Mutations at the interface between a nanobody and a glyoxalase-like protein

A tryptophan, set in a β-strand among hydrophobic and charged side chains, is the landmark of the site examined here. The target is a glyoxalase-like domain-containing protein from Actinomycetes, possibly a single domain of it, and the binder is a nanobody of 126 residues. All structures and effects on binding are computational predictions rather than measurements.

Target sequence: MSGDATAGLADLFERVTVMHATDRWADLAEDLIATLGTPKFSDDNAWAAWETLSLSDETDGPTWSLLARTSDLDAVATRAETLGWTVGEQEDGGHETRLPLRGPSGLAVIAYARRS

Starting nanobody: QVQLQESGGGLVQAGGSLRLSCAASGNTFDISVMGWYRQAPGKERELVASITSYGRTNYADSVKGRFTISRDNAKNTVYLQMNSLKPEDTAVYYCAAIDRRLSRFRDPDFIEFDYWGQGTQVTVSS

Residues are numbered sequentially along each chain, not by an antibody scheme. At the outset, the binder's CDR2 meets the target around Asp44, while CDR3 spreads over the tryptophan, Trp47, and its neighbours. Each design mutates the binder and is compared with the baseline, the best design up to that point.

The first design carries S53K, at a CDR2 serine with no steady contact with the target. With this mutation, the complex is predicted to form about as readily. The lysine finds no lasting partner either, which probably explains the indifference, and the baseline stands.

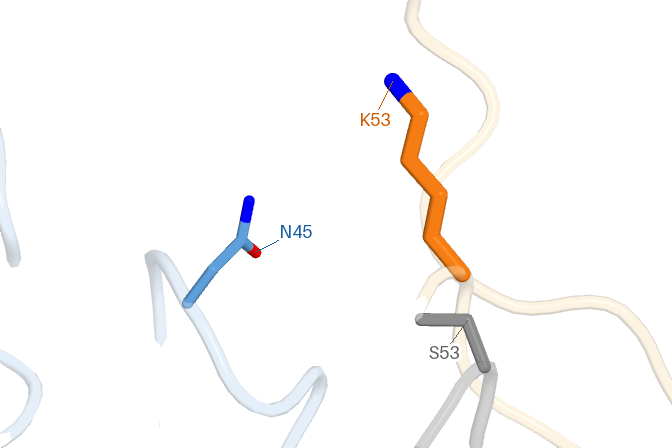
S53K beside the target's Asn45, with the old side chain gray, the new one orange and target residues blue. Only one of the repeated predictions is pictured each time, with dashes for its possible hydrogen bonds; the text counts only contacts that most of the models share.

R106D replaces a CDR3 arginine that lies against the target's Phe41 and Trp47 and forms a backbone hydrogen bond with the latter. This charge reversal weakens predicted binding and is dropped. The complex cannot be modelled with confidence, but a carboxylate is plausibly ill suited to aromatic surroundings near the target's Glu96.

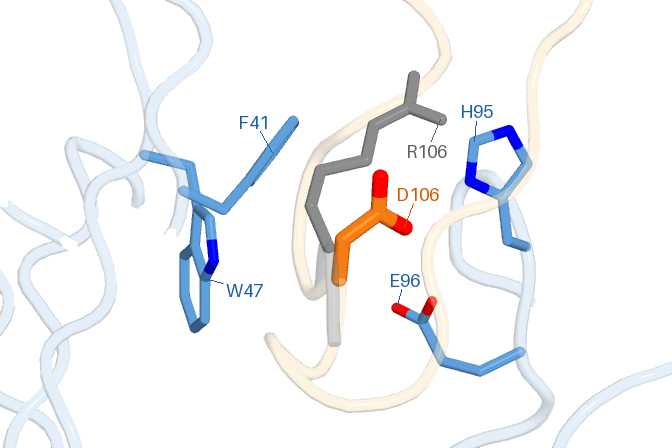
R106D with the target's Phe41, Trp47, His95 and Glu96.

R104Q and D107S together remove two CDR3 charges. Arg104 forms a salt bridge with the target's Asp57 and touches Glu58, while Asp107 pairs with the target's Arg69 and hydrogen-bonds to Tyr112. Introduced into the binder, they compromise the computed affinity, and neither is kept. No reliable pose emerges. Lost charge pairing is a likely cause, though the cost cannot be divided between the mutations.

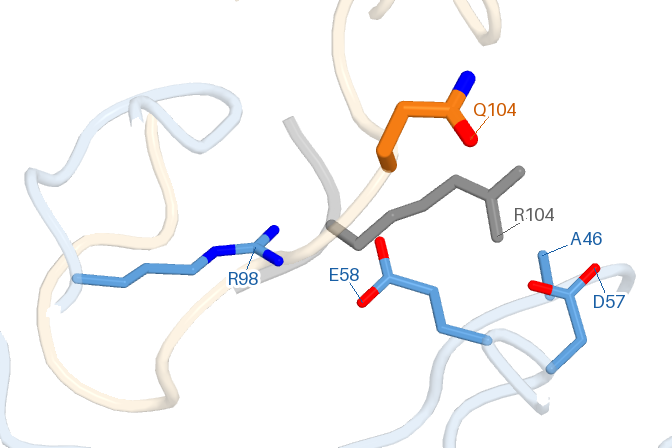
R104Q with the target's Ala46, Asp57, Glu58 and Arg98.

Consider next S103F, at a CDR3 serine that rests on the target's Gly94 and His95 and hydrogen-bonds to Glu96 and the Gly93 backbone. Predicted binding hardly changes, so the baseline remains. The phenylalanine merely leans on Gly93, suggesting that the serine's hydrogen bonds are dispensable in this pose.

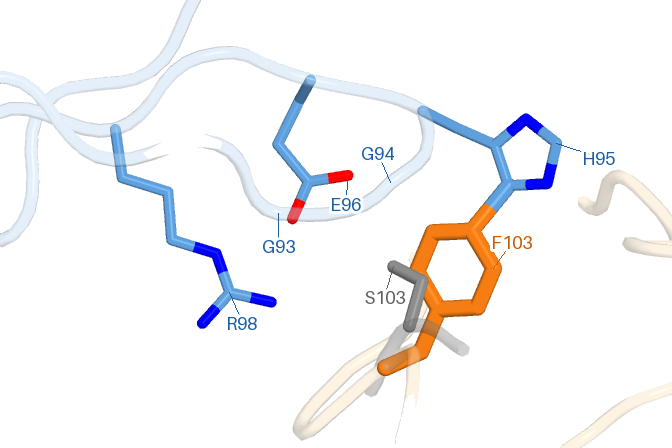
S103F with the target's Gly93, Gly94, His95 and Glu96.

R106G removes the side chain that lies on the target's Phe41 and Trp47. If the binder undergoes this mutation, its complex is expected to form about as readily, and the arginine stays. Glycine only grazes the target's Trp47, Ala49, Ser54 and Leu67. The earlier aspartate therefore probably suffers from the charge it adds, rather than from the loss of arginine.

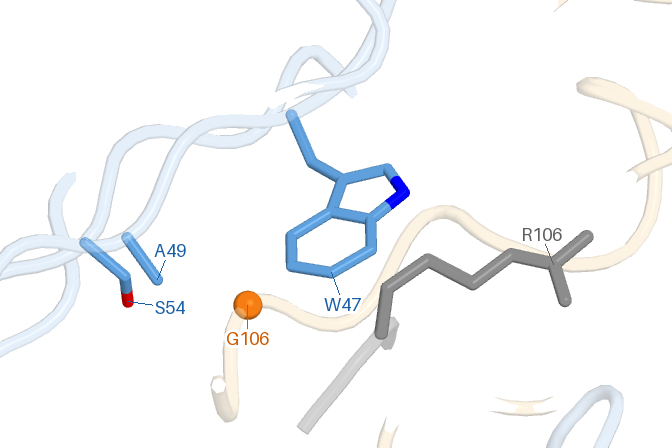
R106G with the target's Trp47, Ala49 and Ser54, the old binder laid onto the new pose.

R106K exchanges the same arginine, with its aromatic contacts, for another long cation. The mutation leaves modelled binding essentially as it is and is not adopted. Lysine reproduces the contacts with the target's Phe41 and Trp47, backbone hydrogen bond included, so the guanidinium group seems to offer nothing special.

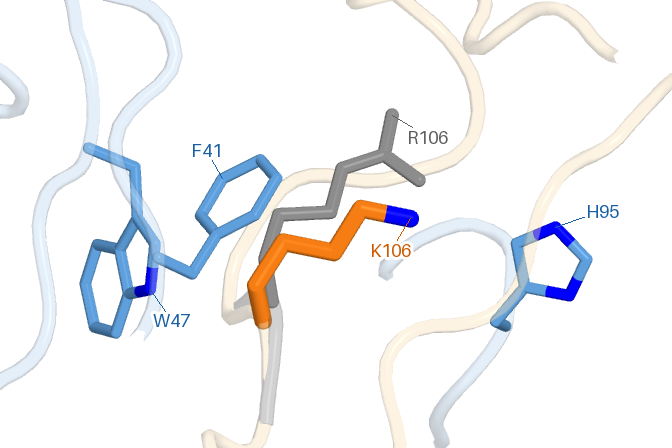
R106K with the target's Phe41, Trp47 and His95.

Another design combines Y54R, at a CDR2 tyrosine touching the target's Asp44 and Asn45, with R106Y, at the arginine beside Phe41 and Trp47. Together they improve the predicted affinity, and this design becomes the baseline. Arg54 lies against the target's Asp44, and Tyr106 against its Trp47. A cation near an acid and a ring near a ring are both reasonable matches, but neither mutation is tested alone.

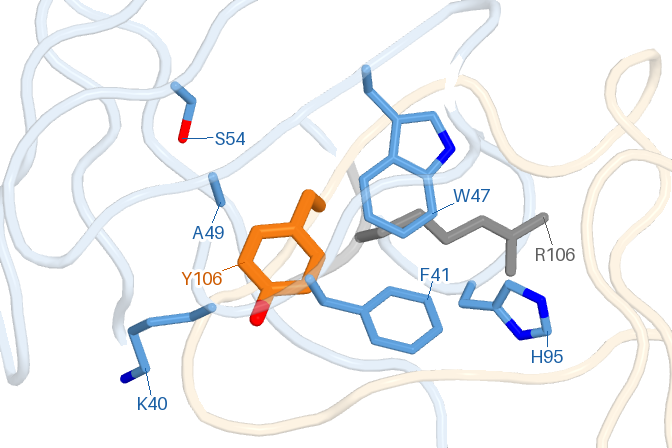
R106Y with the target's Lys40, Phe41, Trp47 and His95.

Take now L102F, at a CDR3 leucine that only brushes the target's Gly94. It makes little difference to computed binding and is set aside. The phenylalanine is just as peripheral, so its larger surface presumably goes unused.

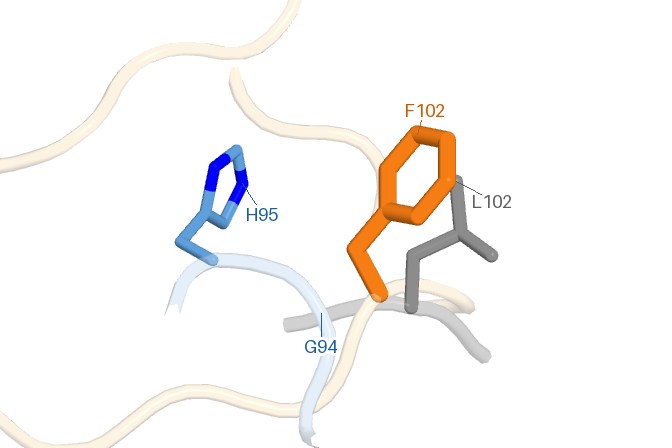
L102F with the target's Gly94 and His95.

D107W replaces the aspartate that forms a salt bridge with the target's Arg69 and a hydrogen bond with Tyr112. With tryptophan here, the complex is predicted to form less readily, and the baseline is retained. The pose is too uncertain to interpret, although a bulky, neutral ring could not supply the ion pair.

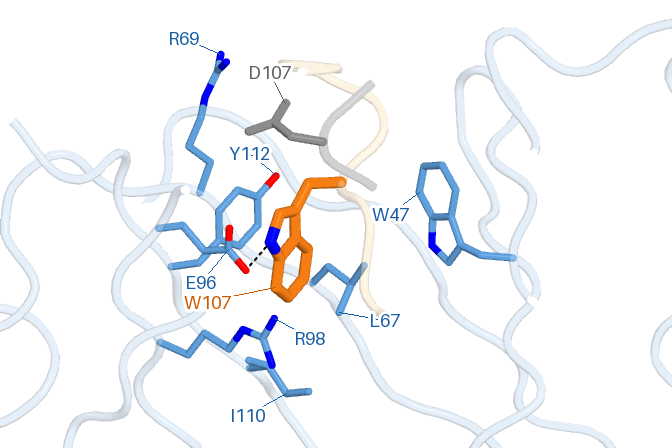
D107W with the target's Trp47, Arg69 and Tyr112 among the surrounding residues.

F105R alters a CDR3 phenylalanine seated in a pocket formed by the target's Leu67, Glu96, Arg98 and Tyr112. The mutation greatly strengthens predicted binding and gives a new baseline. Arg105 does not take over the pocket. It lies against the target's Phe41 and His95, hydrogen-bonding to His95 and, through the backbone, to Trp47.

The binder's Tyr106 now fills the pocket instead, also reaching the target's Met19, Trp47 and Ile110. It forms a hydrogen bond with the target's Arg98 and backbone hydrogen bonds with Glu96 and Tyr112. The gain probably reflects this shift of the loop, which buries a ring with a polar hydroxyl, as much as the arginine's own contacts.

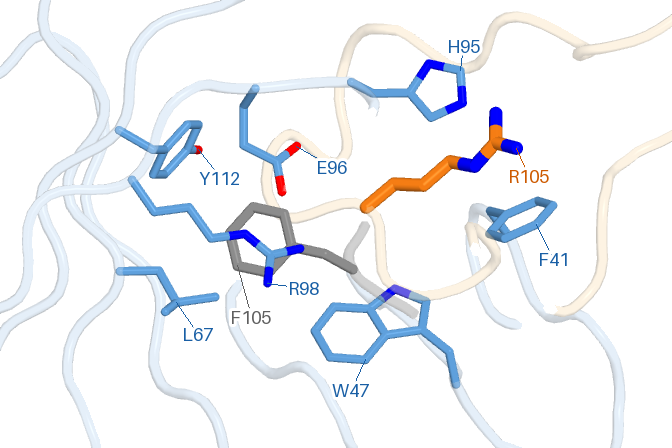
F105R with the target's Phe41, Trp47, Leu67, His95, Glu96, Arg98 and Tyr112.

R105N and D107Q change the residues on either side of that tyrosine: the arginine against the target's Phe41 and His95, and the aspartate against its Arg69 and Tyr112. Introduced together, they lower the expected affinity and are discarded. Asn105 keeps the backbone bond to Trp47 and still touches His95, but loses its hydrogen bond there and its contact with Phe41. Gln107 touches Tyr112 but has no salt bridge to Arg69. Either set of losses could be responsible.

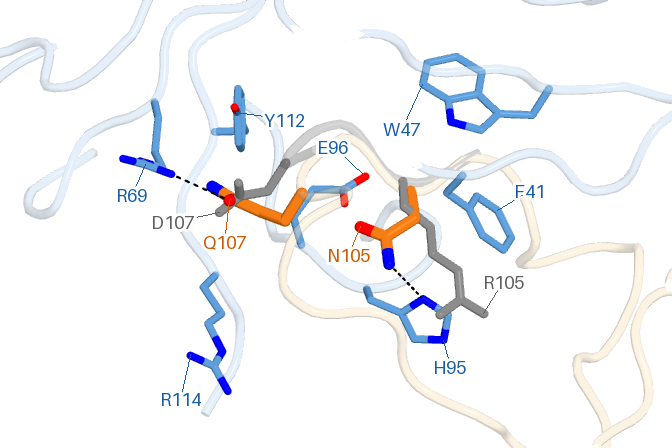
R105N and D107Q with the target's Phe41, Trp47, Arg69, His95 and Tyr112.

We return to D107W, now in the rearranged loop, where the aspartate still pairs with the target's Arg69 and touches Tyr112. The mutation severely hurts predicted binding, and the baseline holds. Tryptophan contacts the target's Arg69, Tyr112 and Arg114, yet the salt bridge is gone, as is one between the binder's Arg56 and the target's Glu30. Every design that gives up Asp107 fares worse, suggesting that its charge matters more than added surface.

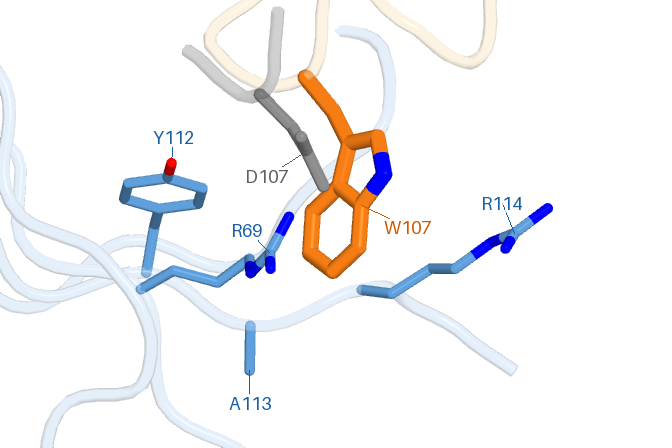
D107W with the target's Arg69, Tyr112, Ala113 and Arg114.

Y106E replaces the tyrosine enclosed by the target's Met19, Trp47, Leu67, Glu96, Arg98, Ile110 and Tyr112. If the binder takes this mutation, the modelled complex forms far less readily, so the tyrosine stays. Glutamate loses the ring's contacts and sits close to the like charge of Glu96. An unfilled pocket and electrostatic repulsion probably both contribute.

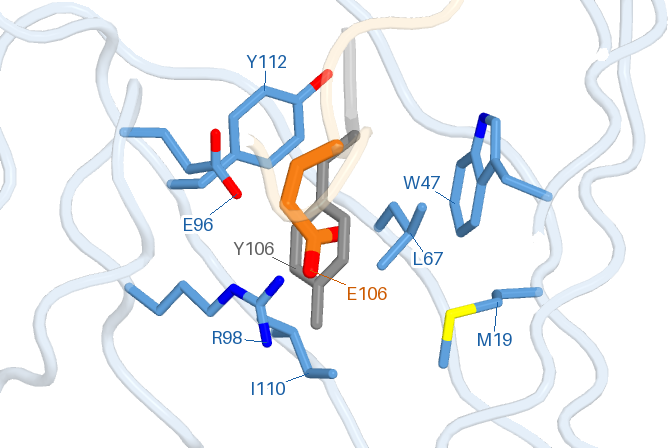
Y106E with the target's Met19, Trp47, Leu67, Glu96, Arg98, Ile110 and Tyr112.

L102V shortens a leucine that now rests on the target's His95, and the accompanying Y106D replaces the tyrosine in the pocket. The pair sharply weakens computed binding and is not carried forward. No dependable pose is obtained. The aspartate is the likelier cause, given the other acids tried at position 106, but a contribution from the valine cannot be excluded.

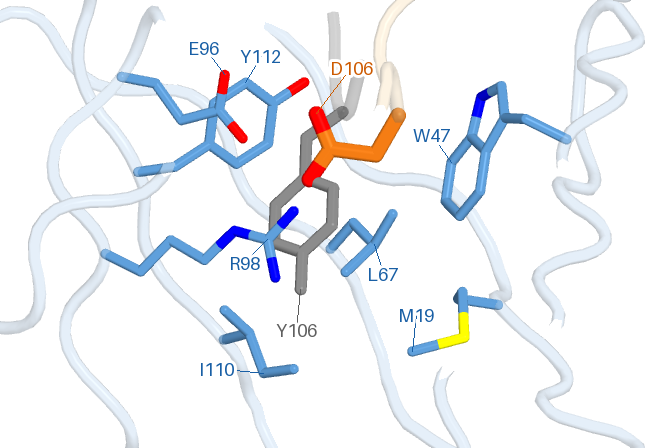
Y106D with the target's Met19, Trp47, Leu67, Glu96, Arg98, Ile110 and Tyr112.

I98S and I111V shrink two CDR3 isoleucines, both in contact with the target's Phe41. In combination they improve the predicted affinity, and both enter the baseline. Ser98 still touches Phe41, Val111 meets the target's Lys40, and the binder's Phe113 comes to rest on Phe41, while Arg105 loses its hydrogen bonds. Smaller side chains may let the loop settle differently, but the contacts do not clearly explain the gain, and neither mutation can be credited alone.

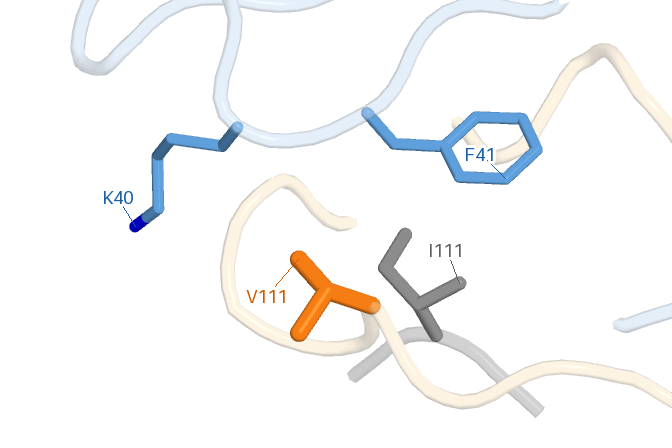
I111V with the target's Lys40 and Phe41.

This design, carrying Y54R, I98S, F105R, R106Y and I111V, is the best overall. Its interface is modelled with confidence, and it is predicted to bind far better than the starting nanobody.

Final nanobody: QVQLQESGGGLVQAGGSLRLSCAASGNTFDISVMGWYRQAPGKERELVASITSRGRTNYADSVKGRFTISRDNAKNTVYLQMNSLKPEDTAVYYCAASDRRLSRRYDPDFVEFDYWGQGTQVTVSS

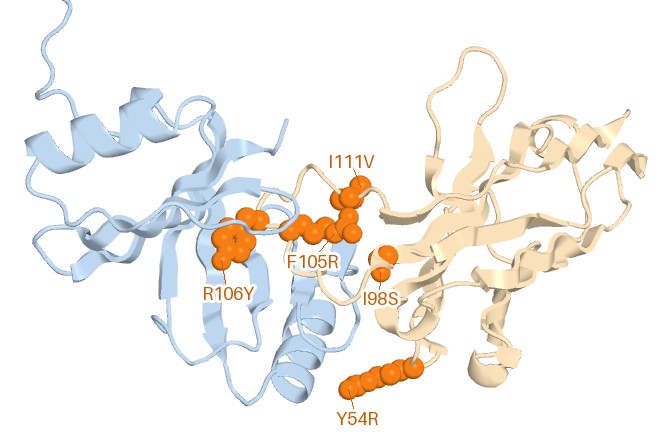
The whole final complex, with the target pale blue, the binder pale orange and the side chains that differ from the start as orange spheres.

The predictions favor, above all, an aromatic residue in the pocket beside the target's Trp47, best supplied here by a tyrosine at binder position 106 that can also hydrogen-bond. With that tyrosine present, they prefer arginine to phenylalanine at 105, lying against the target's Phe41 and His95. They also favor aspartate at 107, paired with the target's Arg69, and the smaller serine and valine at 98 and 111, at least in combination.

Further charge pairs surround this core in the best model, although their individual worth is untested. The binder's Asp109 meets the target's Arg15, Lys40 and Arg69, its Arg104 meets Asp57 and Glu58, and its Arg56 meets Glu30 and Asp44. A lysine at 53 or a phenylalanine at 102 or 103 brings no predicted benefit where tried. What the predictions most consistently disfavor is an acid at 106, near the target's Glu96, and the loss of the carboxylate at 107.